Engineer: The target is a DUF982 domain-containing protein from Rhizobium: MSLRDCGQGVDVMQHSHGVWSSWVTVVFEHDNVRTLASPREALDVLQGEWPRPGGPRHRNAVNACRGALDKTTPLAIARASFLSACGEAGMACAVTAACPPHPVSITIP

The starting nanobody, numbered sequentially along its chain, is: DVQLVESGGGSVQAGGSLRLSCAASGRIDDDAIFAWFRQAPGKEREFVVAIVPADGIPSYADSVKGRFTISVDNAKDTVYLQMNSLKPEDTAVYYCAAVKNNPETGRFYFYWGLGTQVTVSS

Predicted starting complex, target first:
């Protein structure tokens, strides 16, 4: 089942592992830029080659993203934990628009 | 344990501003997440904003972005919510929350304040 994507407010995406309403763009080493839409994608990078693994914010982000997948932690808390882990690792990151560029333009703070 | 005390709620006309404070006491880890939630009568508690003090980028609900700003005073262990351009639909009890992970179990625990009422009249 698909959302009526791009900010149309369809609730069905809440039932498919959770997708953030605003995404996170992260700069990895060597200017490798990734945009992450969900706790699952965040968990994949946290458990992959994370620059400074094992710190308290890294561990909290892993746990928060797992909790979001299990629906025991709010999606927004998982996103906040992930952003904090990026800060701990010295990575540049930003919250960015969720919608694909066509046909909607969204400014996210 | 963490104890949270909200203040700054009140009544304001639409278009007005209020500033909420959440003073935290007890054991505060620098990786704790601070959040504001709100609950209107008869509705479920709704996320407003979260931040990890010190290094986090704030994460806002779409309904408040551009109008609400979270900030932190780490010296006082206090989190603020500046609410501008208030609308009647912002009327709710606003709750401060501290969210901590138990590293042994991996579970997140929420510590909630008692809430502060915000009423926005048209």
């Amino acid at each position: 089942m698909s959302l009526r994507d791009c900010g149309q407010g369809v609730d069905v995406m809440q039932h498919s592992h959770g997708v953030w309403s605003s995404w996170v763009t992260v700069v990895f080493e060597h200017d490798n830029v990734r945009t992450l839409a969900s706790p699952r994608e965040a968990l994949d990078v946290l458990q992959g080659e994370w620059p400074r693994p094992g710190g308290p914010r890294h561990r909290n982000a892993v746990n928060a993203c797992r909790g979001a997948l299990d629906k025991t932690t709010p999606l927004a808390i998982a996103r906040a934990s992930f952003l904090s882990a990026c800060g701990e690792a010295g990575m540049a990151c930003a919250v960015t628009a969720a919608c694909p560029p066509h046909p909607v333009s969204i400014t996210i703070p | 344990d963490v104890q949270l005390v909200e203040s700054g709620g009140g009544s304001v006309q639409a278009g007005g501003s209020l500033r909420l404070s959440c003073a935290a006491s007890g054991r505060i880890d620098d990786d704790a997440i601070f959040a504001w939630f709100r609950q209107a009568p008869g509705k479920e508690r709704e996320f407003v904003v979260a931040i990890v003090p010190a290094d986090g980028i704030p994460s806002y609900a779409d309904s408040v972005k551009g109008r609400f700003t979270i900030s932190v005073d780490n010296a006082k262990d206090t989190v603020y919510l500046q609410m501008n351009s208030l609308k009647p639909e912002d009327t709710a009890v606003y709750y401060c929350a501290a969210v901590k992970n138990n590293p042994e179990t991996g579970r997140f625990y929420f510590y909630w304040g008692l809430g502060t009422q915000v009423t926005v009249s048209s």

How does it sit?

Analyst: Nothing here is assayed; structures and effects on binding are all model predictions. The binder covers a mostly helical surface. Its D30 and D55 form salt bridges with target R57, while D31, S59 and N101 hydrogen-bond to target N60, R79 and N63, respectively. Binder I33, F47, V99 and F110 cover the target's nonpolar P74, A76 and I77.

Engineer: The first mutant combines P103D and F108L in CDR3. P103 has no lasting contact, and F108 rests against target N63 and A64.

Analyst: It is a better predicted binder and becomes the working design. L108 keeps A64, D103 finds no steady partner, and framework F37 gains target P74 and I77, although two contacts elsewhere go. The smaller leucine may let the binder settle differently, but neither substitution is isolated.

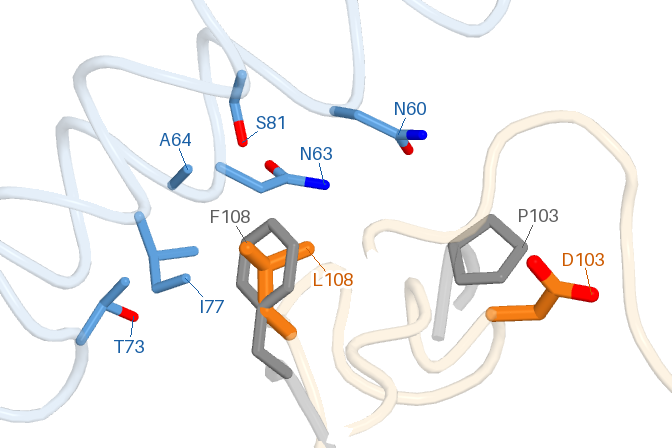
F108L and P103D near target N63 and A64, with old side chains gray, new ones orange and target residues blue. These views use one predicted model apiece and draw its polar contacts as dashes; some don't hold up in repeat predictions, and the text doesn't count them.

Engineer: What about I33Y in CDR1 with G106Y in CDR3? I33 touches target I77 and S81, and G106's backbone hydrogen-bonds to target N63.

Analyst: The modelled interface deteriorates. Y33 adds a hydrogen bond to S81, but Y106 only grazes the target, and the bonds to N63 from 106 and to target R79 disappear. The added bulk may displace the binder.

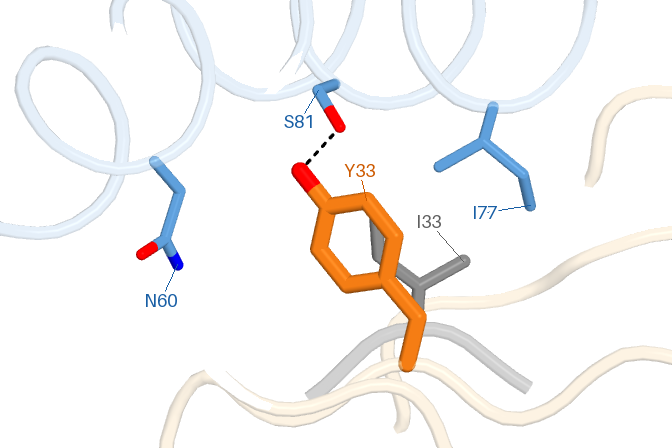
I33Y beside target N60, I77 and S81.

Engineer: And V52I with A54V in CDR2? V52 lies against target S84, while A54 skims target R57.

Analyst: The pair is expected to hurt. I52 hardly reaches S84, V54 gains nothing, and binder S59 loses its bond to target R79. Position 52 may have little spare room.

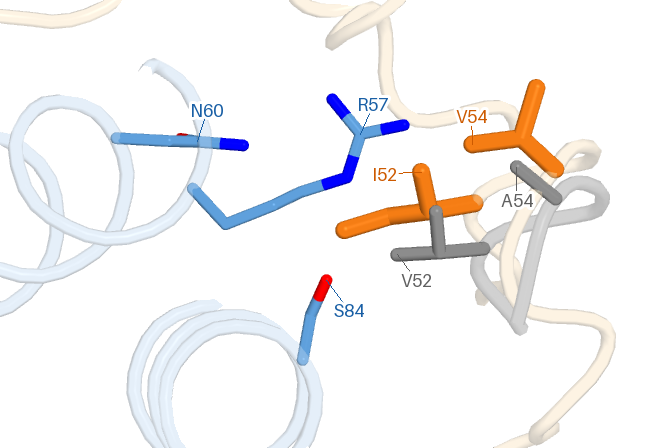
V52I and A54V near target R57 and S84.

Engineer: What does I33L do alone, replacing the isoleucine against target I77 and S81?

Analyst: The predicted effect is positive, so it joins the working design. L33 moves onto target A80, and framework F47 gains target I77, though binder V99 loses it. Leucine branches farther from the backbone, which probably suits this helix surface.

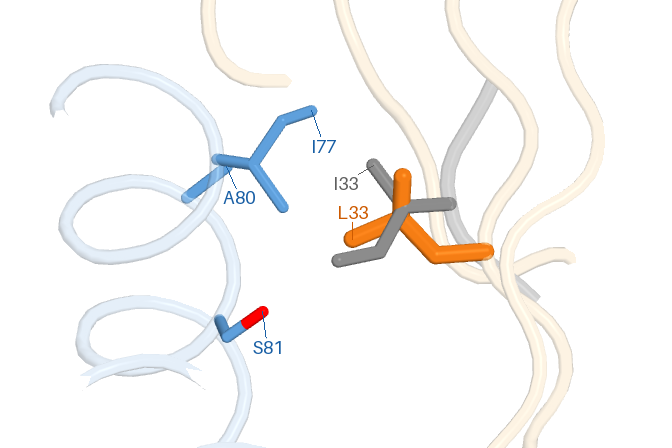
I33L among target I77, A80 and S81.

Engineer: Next is D31R in CDR1. D31 touches target P56 and makes a backbone hydrogen bond with target N60.

Analyst: It is a far poorer predicted binder, with no reliable placement. A long, positive side chain is probably unwelcome near the target's R57 and R59.

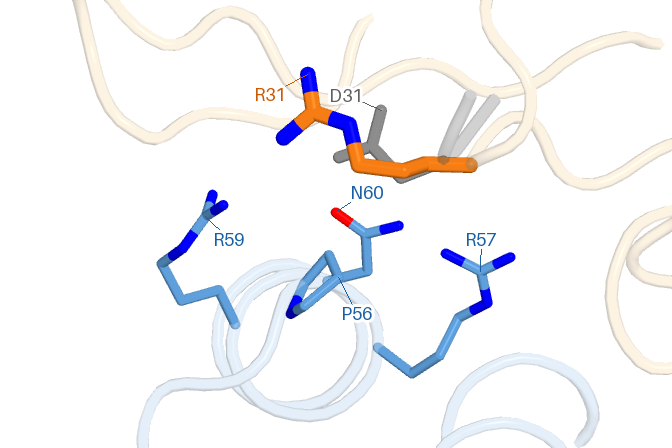
D31R near target P56, R57, R59 and N60.

Engineer: How about D55L with G106N? In CDR2, D55 pairs with target R57 and hydrogen-bonds to target S84; G106 just brushes target N63.

Analyst: The modelled interface deteriorates sharply, leaving the binding mode uncertain. Leucine can make neither of aspartate's polar interactions, a plausible cause, though losing the flexible glycine may contribute.

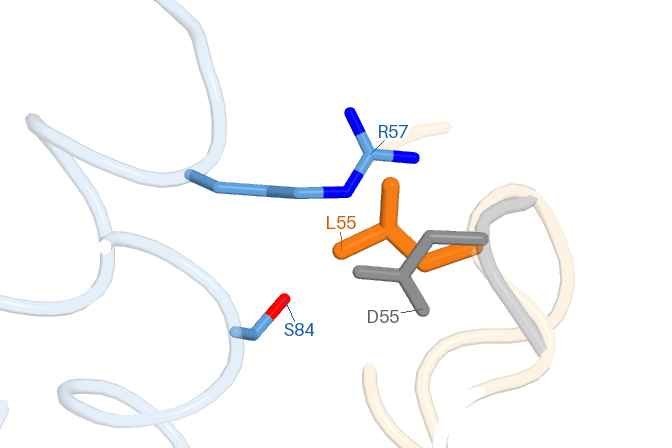
D55L beside target R57 and S84, with the mutant laid onto the earlier design's pose.

Engineer: Then L33I with F110Y? L33 contacts target A80, and CDR3's F110 covers target P74 and I77.

Analyst: This mutant is predicted to bind much more weakly, and its position is unclear. Earlier designs dock with I33, so suspicion falls on adding a hydroxyl at a nonpolar patch, though F110Y is not isolated.

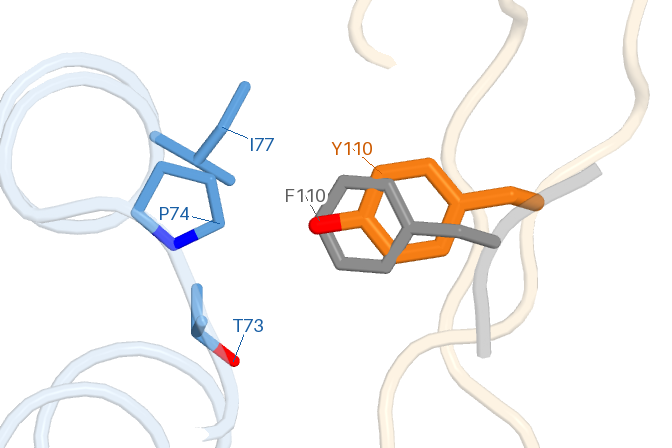
F110Y near target T73, P74 and I77.

Engineer: What of V52A with A54I? V52 still meets target S84, and A54 scarcely reaches target R57.

Analyst: The modelled interface improves, and both enter the working design. A52 keeps S84, I54 makes a backbone hydrogen bond with R57, and binder I57 gains target C93, although binder R107 loses its salt bridge to target D70. Shrinking one side chain while enlarging the other may seat CDR2 better.

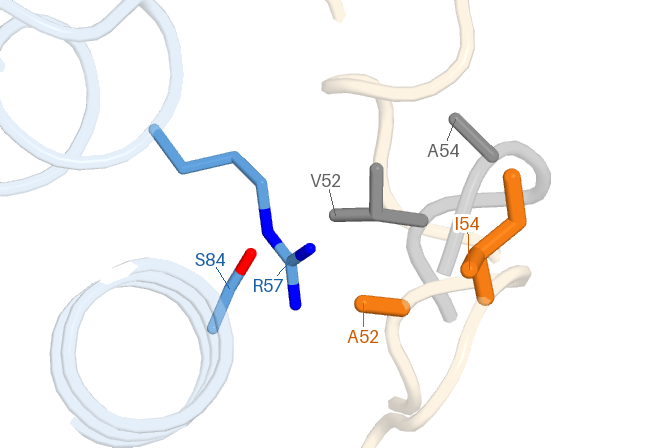
V52A and A54I beside target R57 and S84.

Engineer: Now I54V with S59P, in the same loop. I54 has that backbone bond, and S59 hydrogen-bonds to target R79.

Analyst: The predicted effect is strongly negative, and no dependable arrangement emerges. Proline removes the hydroxyl and constrains the backbone, which may distort CDR2, but V54 could share the blame.

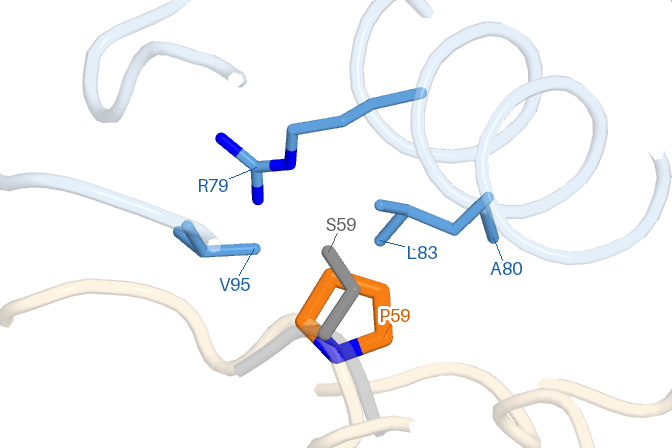
S59P near target R79, A80, L83 and V95.

Engineer: And D31S with L108E? D31 touches target P56 and hydrogen-bonds to target N60, while L108 sits against target A64.

Analyst: These are expected to hurt badly, with no trustworthy docking. Serine gives up a negative charge near target arginines, and glutamate puts one against a nonpolar alanine. Either could be responsible.

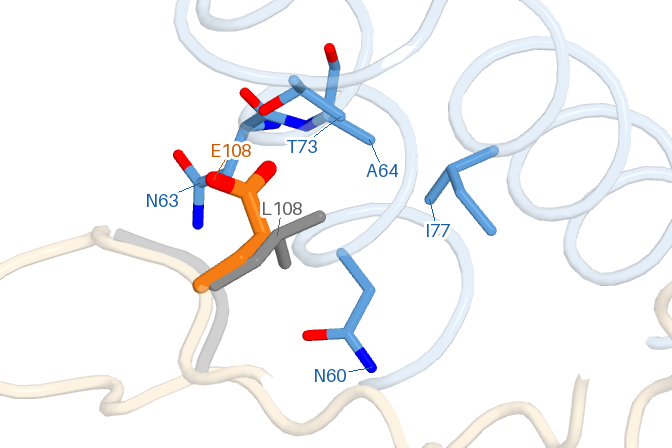
L108E near target N60, A64 and I77.

Engineer: What about P58G in CDR2 with V99T in CDR3? P58 grazes target V95, and V99 leans on target I77.

Analyst: It is a much poorer predicted binder. Neither new residue holds a contact, and binder I54 and I57 lose their R57 bond and C93 contact. Glycine may loosen CDR2, while threonine puts a hydroxyl where a methyl better suits I77.

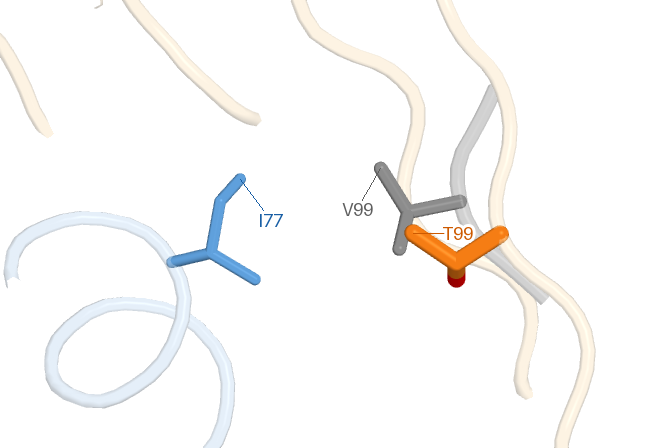
V99T beside target I77.

Engineer: Then I57A with D103I? Binder I57 contacts target C93, and D103 by now forms a salt bridge with target R59.

Analyst: The modelled interface deteriorates greatly. A57 only brushes target L83, and I103 has no stable partner. A nonpolar contact and a charge pair vanish together, so either or both may explain it.

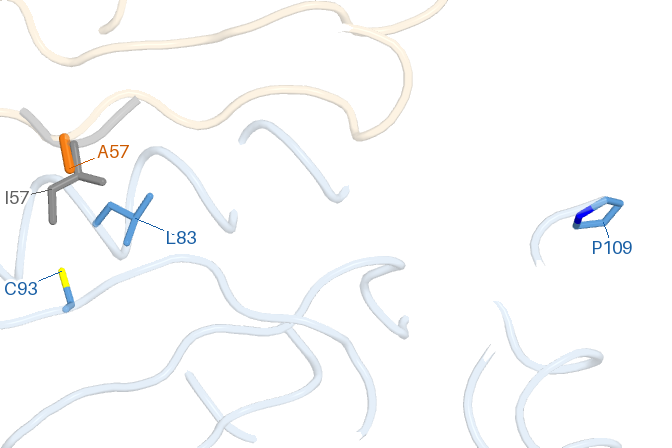
I57A near target L83 and C93.

Engineer: How does G106P fare alone? The glycine lies just within reach of target N63.

Analyst: It is predicted to bind more weakly. P106 gains a backbone hydrogen bond with N63, but binder I54 loses its bond to target R57. Every replacement at 106 appears in a poorer mutant, suggesting that glycine's flexibility helps.

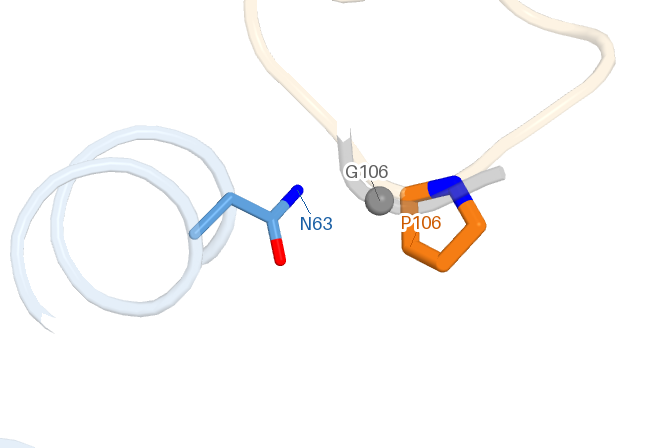
G106P beside target N63.

Engineer: Next, P53R in CDR2 with Y109T in CDR3. Neither old residue steadily touches the target.

Analyst: The pair is expected to help, and the working design takes both. The new residues make no steady contact either, but binder R107 gains target R66 and G67, and F37 regains target P74. Direct contacts don't explain the gain; altered loop shape might.

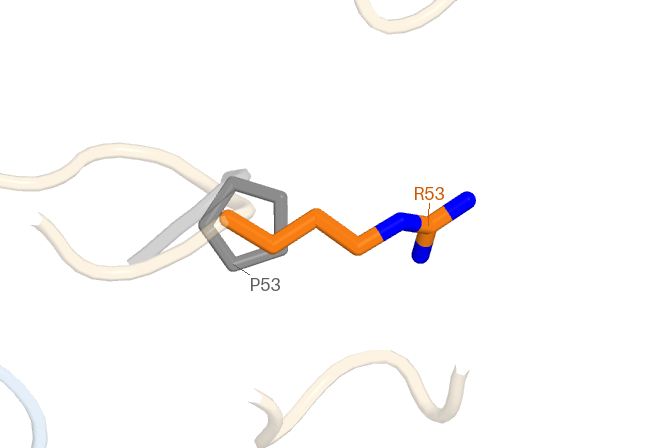
P53R, with no target residue close enough to be drawn.

Engineer: And I57L with L108Q? Binder I57 touches target C93, and L108 touches target A64.

Analyst: The predicted effect is about neutral, so the working design stands. L57 keeps C93 and adds target L83; Q108 keeps A64 and hydrogen-bonds to target N60 and S81. Burying a polar amide may cost what those bonds repay.

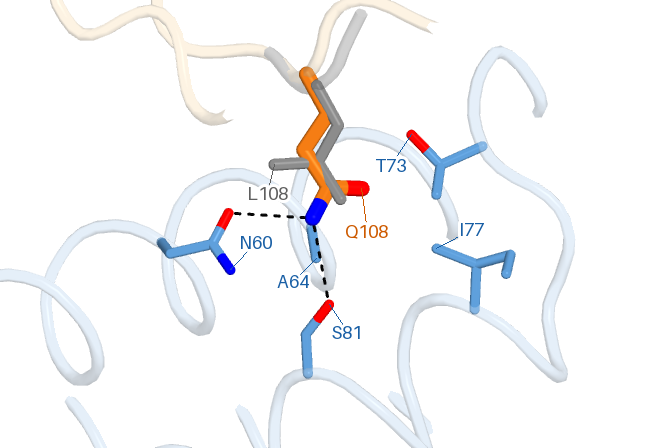
L108Q among target N60, A64 and S81.

Engineer: What about S59T with N101D? Binder S59 now only skims target R79, L83 and V95, while CDR3's N101 touches target N60 and hydrogen-bonds to target N63.

Analyst: This is a far poorer predicted binder. T59 rests against R79 and D101 keeps both contacts, while binder D62 loses a hydrogen bond to target S22. That hardly explains so large a drop, though burying a new charge could be costly.

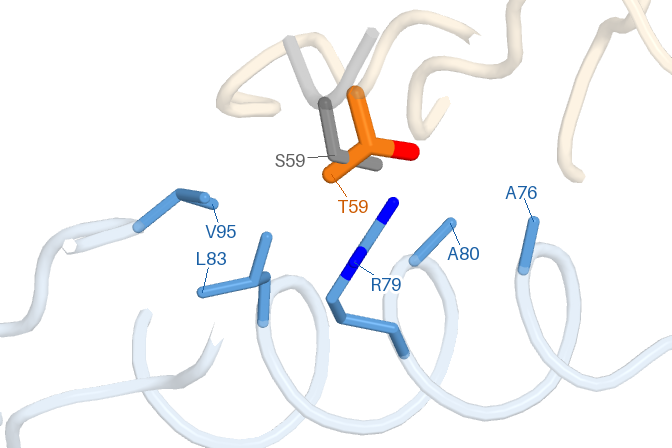
S59T near target R79, L83 and V95.

Engineer: Which design is best overall?

Analyst: The working design carrying I33L, V52A, P53R, A54I, P103D, F108L and Y109T. It is a far better predicted binder than the start, with a confidently modelled interface.

Its sequence is: DVQLVESGGGSVQAGGSLRLSCAASGRIDDDALFAWFRQAPGKEREFVVAIARIDGIPSYADSVKGRFTISVDNAKDTVYLQMNSLKPEDTAVYYCAAVKNNDETGRLTFYWGLGTQVTVSS

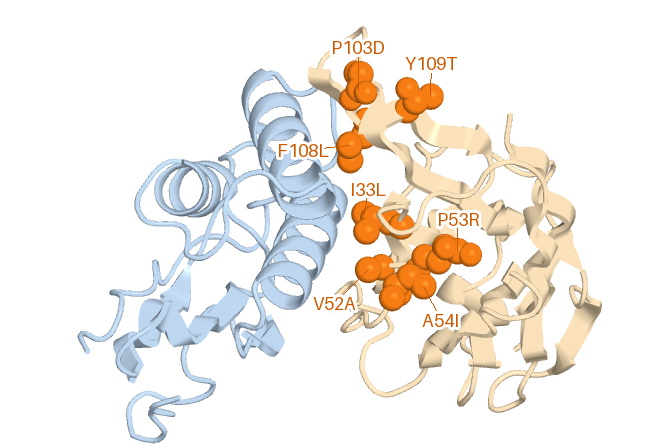
The final complex, target pale blue and binder pale orange, with side chains that differ from the start as orange spheres.

Engineer: So what does this target want?

Analyst: The predictions favor a nonpolar core, with binder F37, F47, V99 and F110 over target P74, A76 and I77, and leucine at 33 against target A80 and S81. In CDR2 they favor a small residue at 52 paired with isoleucine at 54, and isoleucine or leucine at 57 against target C93. Position 108 takes leucine or, alongside L57, glutamine.

Around that core they favor aspartates at binder 31, 55 and 103 near target R57 and R59, neutral N101 bonding to target N63, and R107 paired with target D70. They argue against arginine at 31 and proline at 106. On weaker evidence from paired substitutions, they also disfavor other replacements of G106, proline at 59, acids at 101 or 108, and hydroxyls at 99 or 110.